The binder covered a largely hydrophobic helical face and the neighbouring loop of a response regulator from Rheinheimera. All structures and binding outcomes here came from evaluating computed models, and none was measured.

Target sequence: MTVRVLILDDSKICRIFLANYLQDLLPKAQIIQAESGDDAVAQAAKNDIQLAILDYNVPDLTGLLVANKIRQSQPGCELALLTANLMRSVEEQAEESGVRYYRKPITADVTRQILQDSHFI

Starting 63-residue minibinder: SDEALIRRALSLIRFMARNRIGLSPEVYDEMYERIREKPDLELAAEVVDFAEIRIRKWRRRNQ

Predicted complex (target, then binder):
Amino acid sequence: MTVRVLILDDSKICRIFLANYLQDLLPKAQIIQAESGDDAVAQAAKNDIQLAILDYNVPDLTGLLVANKIRQSQPGCELALLTANLMRSVEEQAEESGVRYYRKPITADVTRQILQDSHFI
Amino acid sequence: SDEALIRRALSLIRFMARNRIGLSPEVYDEMYERIREKPDLELAAEVVDFAEIRIRKWRRRNQ
Repeated sequence: MTVRVLILDDSKICRIFLANYLQDLLPKAQIIQAESGDDAVAQAAKNDIQLAILDYNVPDLTGLLVANKIRQSQPGCELALLTANLMRSVEEQAEESGVRYYRKPITADVTRQILQDSHFI
Repeated sequence: SDEALIRRALSLIRFMARNRIGLSPEVYDEMYERIREKPDLELAAEVVDFAEIRIRKWRRRNQ
């Protein structure tokens, strides 16, 4: 079974870093990249997604709103918020919604932690 | 310091681009400009972490 990972970040460079770390840790994973919340929601509606790694600040929606929409279409999908946003209200909202909160910078270590916490490694 | 982090990130980008490590030169040029101009400290830190892993893999292949 192929593990499909959706990544949402409006920065191409951030998506490149995260995709590289994911490929290192899960060489057989299929990585789906989205640069907007609407694209992320559309991809999750069309594909069986096992993990979504979402930035909070994207131009059209918040990553937390995207997470809630993905959960509606794919209730078994693991959800991780990976963001530079340090507001306590965002962290509290993520916790209340059952979305795990992780802080940028994007590193191999944080990527590993997301995968471990999601039980893929 | 922030200035040291930026200089290290820019130096690592030049090294990786020159040796064709990891990413295309065009992507490295974009990273360089973003770090240098604003400066983007978070991107600089991300570059340092990325470079450590990519350069380590590159050295193993070239031994």

Target I13, I16, F17 and Y21 formed the hydrophobic face, with N20 and D24 at its polar edge. The binder's second helix and its loop residue L23 lay mainly against target I13 and I16. Its third helix crossed target F17 and Y21, reaching D24 and the stretch from K104 to A108. This design was the first running best.

## Variant 1

The binder carrying F50→Y/R54→F was predicted to fall far short of the running best. In the third helix, F50 had rested against target F17, N20 and Y21, while R54 hydrogen-bonded to N20 and formed a salt bridge with D24. No reliable pose emerged. Phenylalanine cannot make arginine's polar bonds, and the tyrosine hydroxyl may have been costly to bury.

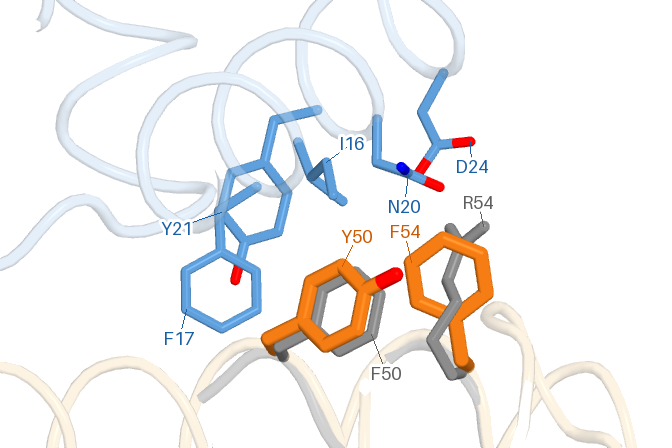
F50→Y/R54→F is overlaid on the earlier pose near target F17, N20, Y21 and D24, with old side chains gray, new ones orange and target residues blue. Dashes in these pictures mark polar contacts in a single prediction; the description keeps to bonds found in a majority of the models.

## Variant 2

With E42→S/L43→H, the binder was expected to bind worse than the running best. Both third-helix positions lost their contacts, 42 with target K104 and P105, and 43 with F17. Binder V47 came against F17 instead, but apparently could not make up for the shorter serine and more polar histidine.

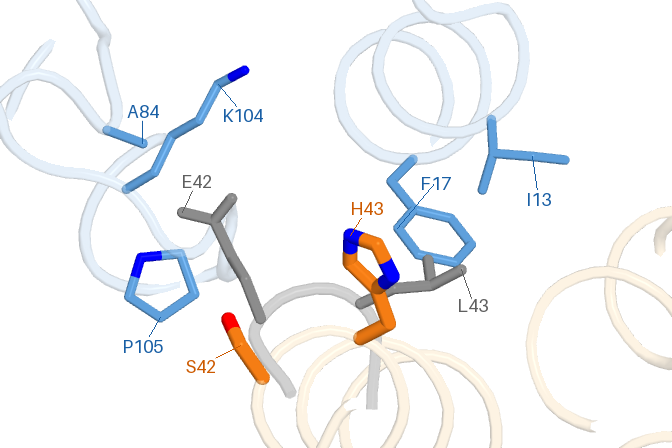
E42→S/L43→H is shown with target I13, F17, K104 and P105.

## Variant 3

For V27→I/K38→Y/P39→G, predicted binding was about unchanged, and the running best was kept. Position 27, in the binder's second helix, lost its contact with target I16, while positions 38 and 39 had no stable contact before or after. The binder also sat differently, so the tie said little about the value of the I16 contact.

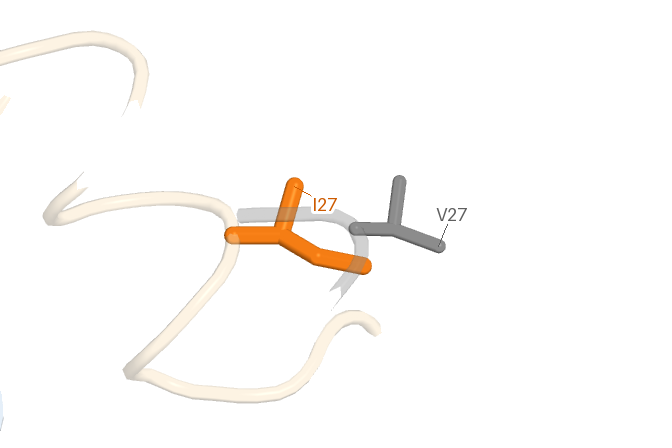
V27→I is shown with the old binder overlaid on the new pose and no target residue near enough to draw.

## Variant 4

Against the running best, E46→W/F50→W was modelled as far weaker. Binder E46, in the third helix, had fitted against target F17, P105 and I106 and hydrogen-bonded to the I106 backbone. The variant could not be placed with confidence. Two bulky indoles one turn apart probably crowded target F17, besides removing the bonding carboxylate.

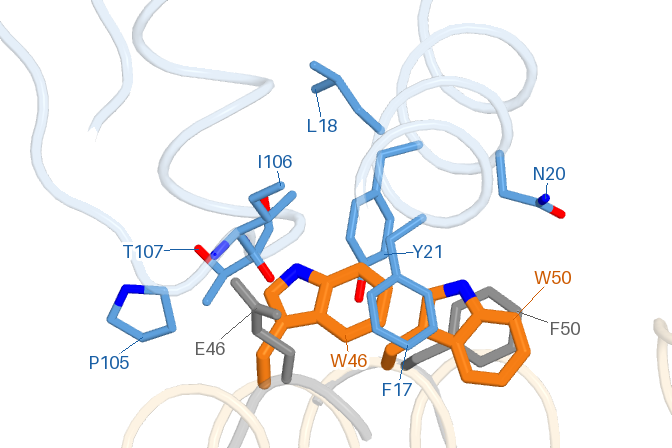
E46→W/F50→W is overlaid on the earlier pose near target F17, Y21, P105 and I106.

## Variant 5

E46→Q/F50→Y/R54→V greatly weakened predicted binding and left the pose uncertain. Glutamine kept the length of binder E46 but not its charge, which may have mattered for bonding to the target I106 backbone. Valine could not replace R54's links to target N20 and D24. Tyrosine again appeared together with loss of that arginine, so its own effect remained unknown.

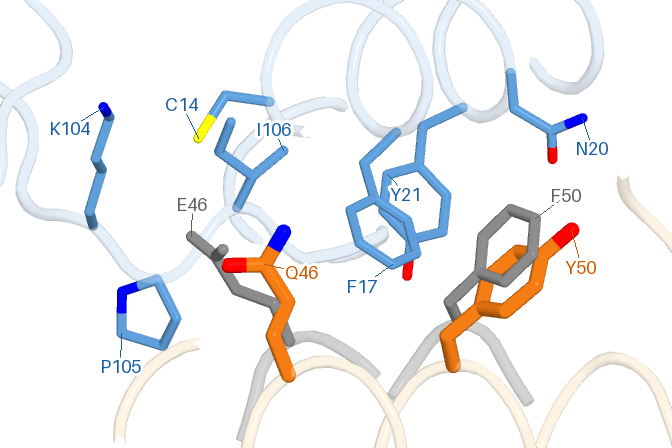
E46→Q/F50→Y is shown with target F17, N20, Y21 and I106.

## Variant 6

The binder carrying L23→F/D49→N was predicted to underperform the running best by a wide margin. Loop residue L23 had touched target I16. Third-helix D49 had lain against target T107 and hydrogen-bonded to Y21 and the A108 backbone. With no dependable pose, either crowding by the new ring or poorer hydrogen bonding by the neutral amide was plausible.

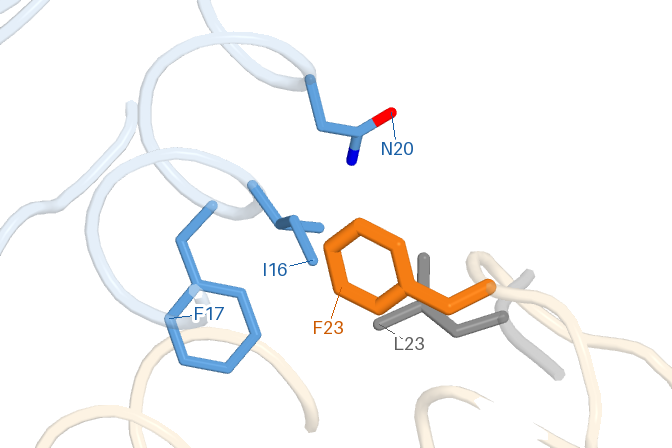
L23→F is shown with target I16, F17 and N20.

## Variant 7

Once E30→D/F50→I was made, the binder was expected to bind far worse, and its placement became unclear. Second-helix E30 had leaned on target I13, which a shorter aspartate might not reach. Isoleucine kept binder position 50 hydrophobic, but its branched shape may have been a poor substitute for a flat ring against target F17 and Y21.

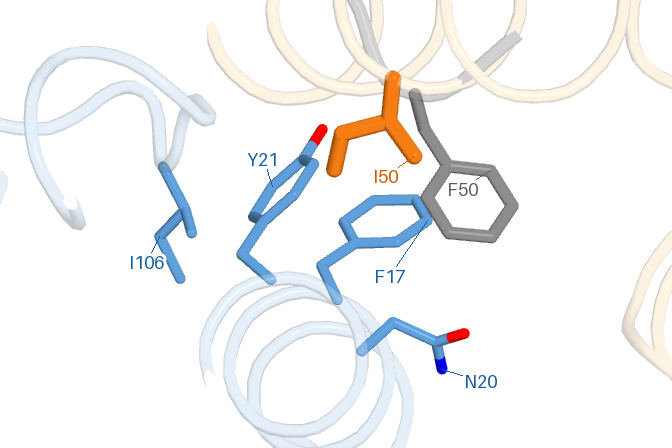
F50→I is overlaid on the earlier pose near target F17, N20, Y21 and I106.

## Variant 8

For E30→D/L43→M/K57→M, predicted binding was much weakened relative to the running best. Binder D30 no longer held target I13, and M57 gave up the salt bridge from third-helix K57 to target D24. Binder position 43 switched from target F17 to I13, while V47 picked up F17. Contacts from binder V27 to target I16 and from E42 to K104 also disappeared, suggesting a disturbance that spread beyond the changed sites.

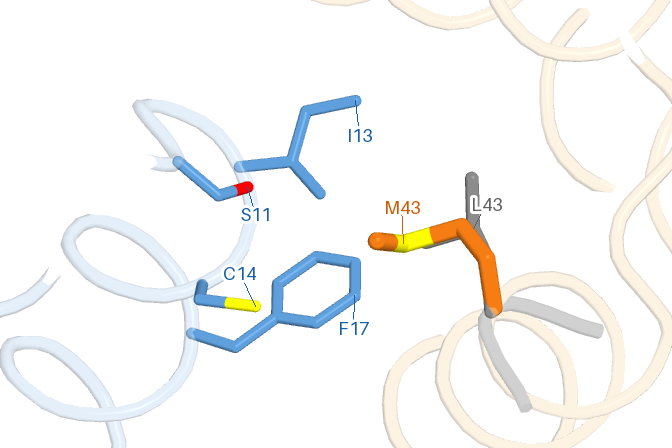
L43→M is shown with target S11, I13, C14 and F17.

## Variant 9

Compared with the running best, D49→F/F50→L was computed to be far weaker, with no trustworthy pose. Phenylalanine at binder position 49 could not reproduce aspartate's hydrogen bonds to target Y21 and A108, and leucine removed the ring beside F17. Hydrophobicity alone did not seem to satisfy this part of the site.

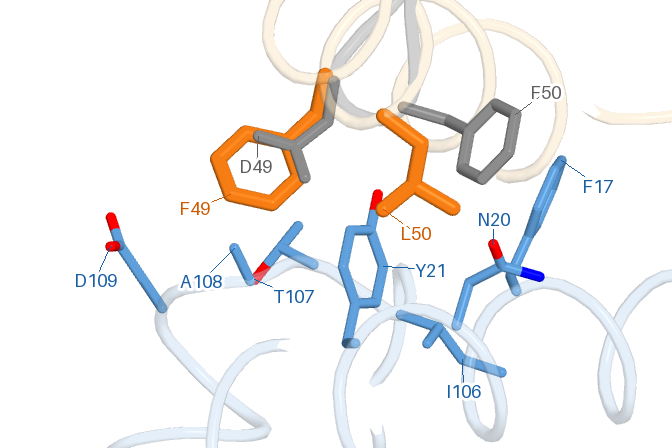
D49→F/F50→L is overlaid on the earlier pose near target F17, Y21, T107 and A108.

## Variant 10

L23→W/R54→Y sharply weakened predicted binding, and the model found no convincing arrangement. Tryptophan may have been too large for the binder loop's place beside target I16. Tyrosine could in principle hydrogen-bond to target N20, but it lacked the positive charge with which binder R54 had met D24.

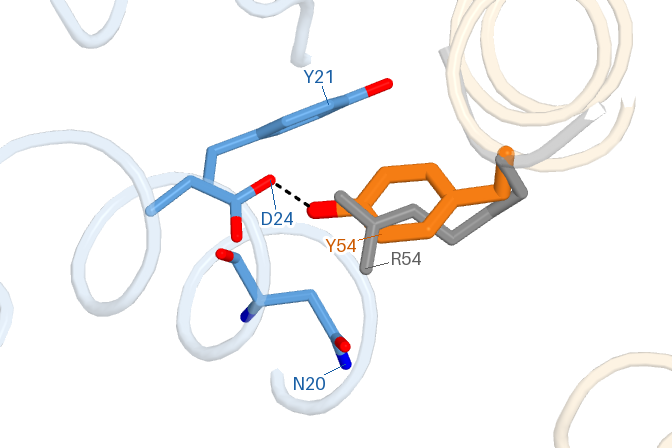
R54→Y is shown with target N20, Y21 and D24.

## Variant 11

The binder carrying M31→L/L43→W/V47→L trailed the running best by a long way in predicted binding. All three positions bordered target F17: second-helix M31 touched it and I13, L43 rested on it, and V47 only grazed it. The new pose was unresolved. Enlarging two side chains and branching the third may have left too little room for that ring.

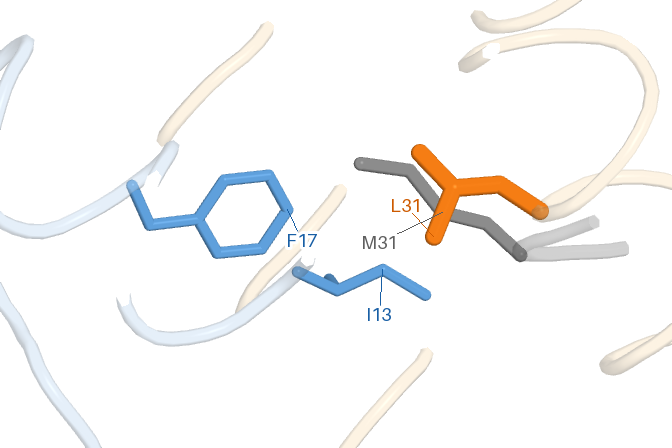
M31→L is shown with target I13 and F17.

## Variant 12

With R34→F/E46→Y, the binder was expected to bind far worse, and it could not be positioned reliably. Second-helix R34 had contacted target I13. Tyrosine at binder position 46, like tryptophan earlier, put a ring where a carboxylate had met the target I106 backbone. That was a likely cost, though it could not be separated from the change at 34.

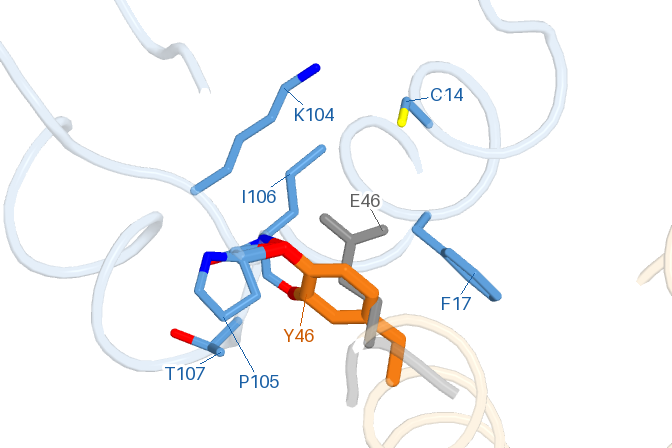
E46→Y is shown with target F17, P105, I106 and T107.

## Variant 13

For I6→L/E37→V/E42→M, predicted binding improved, and all three changes were carried forward as the new running best. Binder M42 lay against target K104 and P105, as glutamate had. Its long nonpolar chain may have better suited the proline ring and the hydrocarbon part of the lysine. Positions 6 and 37, in the binder's first and second helices, made no lasting target contact in either form, but could have contributed indirectly.

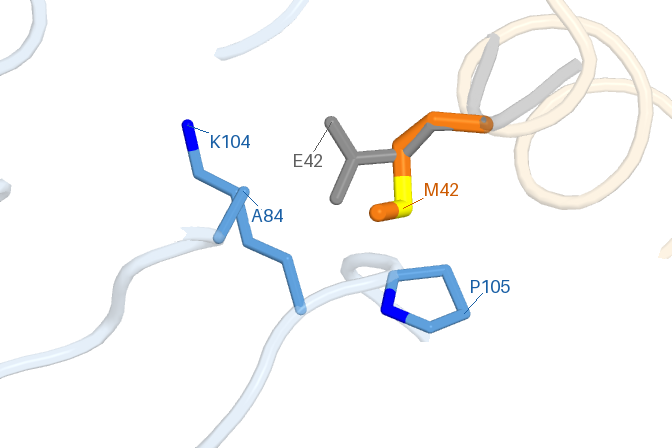
E42→M is shown with target A84, K104 and P105.

## Variant 14

Against that running best, L23→A/P39→G was modelled as stronger, and both changes were kept. Binder A23 only brushed target I16, and loop position 39 still had no stable target contact. Elsewhere, binder V27 gained packing against target K12, F50 against I16 and R54 against N20, while R34 left I13. A smaller side chain or a more flexible loop may have let the helices settle differently. P39→G had also been part of the tie in variant 3, but neither change was tested alone.

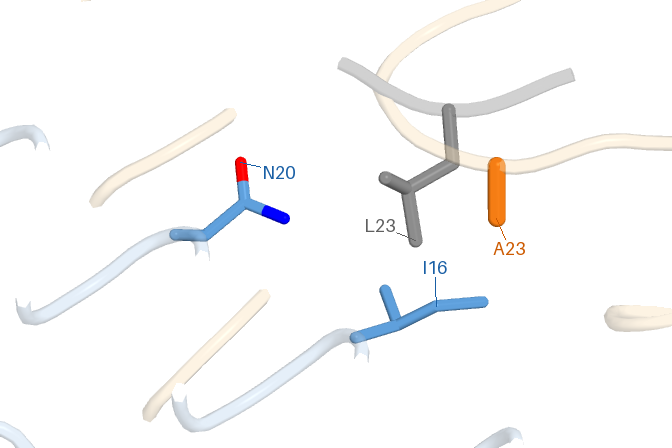
L23→A is shown with target I16 and N20.

## Variant 15

E46→D/F50→N/I53→L severely weakened predicted binding relative to the updated running best, leaving no credible pose. Aspartate kept the charge of binder E46 but may have fallen short of the target I106 backbone. Asparagine removed the ring that had spanned target I16, F17, N20 and Y21, and leucine reshaped third-helix position 53, which had rested on Y21.

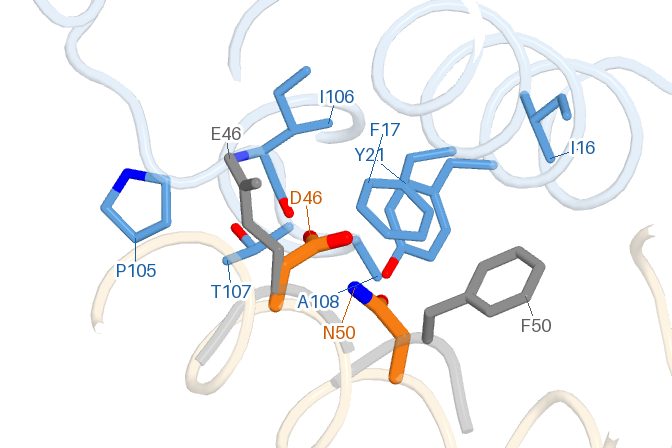
E46→D/F50→N is overlaid on the earlier pose near target I16, F17, Y21 and I106.

## Variant 16

The binder carrying E46→K/D49→S was predicted to perform far below the running best, and its pose was uncertain. Both binder carboxylates had hydrogen-bonded to the target backbone, at I106 and A108. Charged lysine cannot accept such a bond, and serine was probably too short to bridge target Y21 and A108.

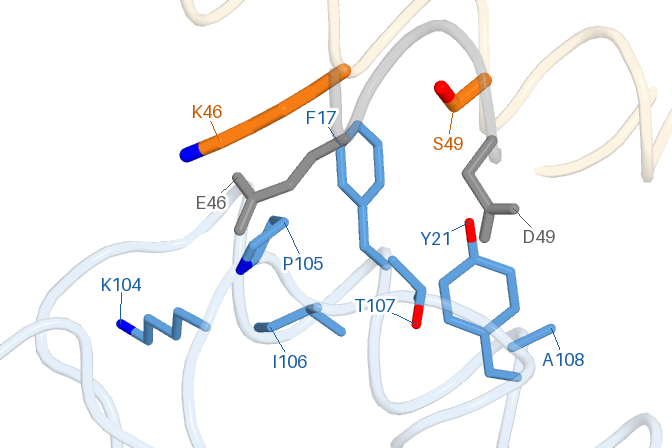
E46→K/D49→S is shown with target Y21, I106, T107 and A108.

## The best design

Variant 14 was the best overall, carrying I6→L/L23→A/E37→V/P39→G/E42→M. It was predicted to bind far better than the starting design, through a confidently modelled interface.

Final sequence: SDEALLRRALSLIRFMARNRIGASPEVYDEMYERIRVKGDLMLAAEVVDFAEIRIRKWRRRNQ

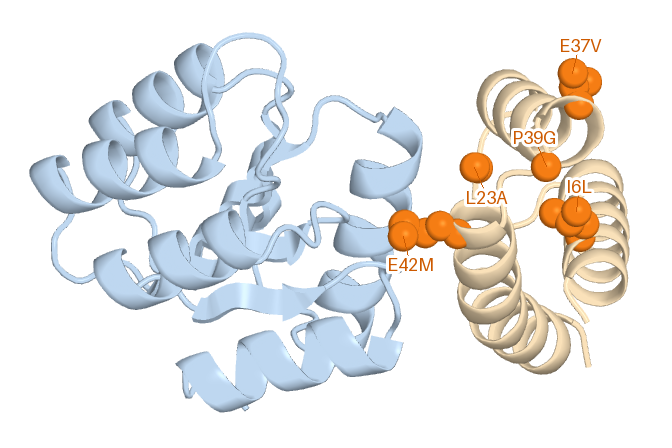
The final complex is shown with the target pale blue, the binder pale orange and the side chains that differ from the start as orange spheres.

## What the target wanted

The predictions favored a third helix that combined shape with polar bonds. Binder F50 supplied a ring against target I16, F17, N20 and Y21. Beside it, the carboxylates of E46 and D49 met the target backbone at I106 and A108, with D49 also bonding to Y21. Binder R54 and K57 offered positive charge to target D24. Around these, moderately sized hydrophobic residues, binder V27, M31, L43 and I53, covered the helical face, and E30 reached target I13.

The predicted gains came with changes at the margins, including a long nonpolar side chain at binder position 42, finally against target A84, K104 and P105, and a small one at 23. The predictions disfavored variants that put large aromatics at binder positions 23, 43 or 46, replaced F50, altered the carboxylates at 46 or 49, or removed a positive charge facing target D24. Because every variant combined changes, these preferences for individual positions remained inferences.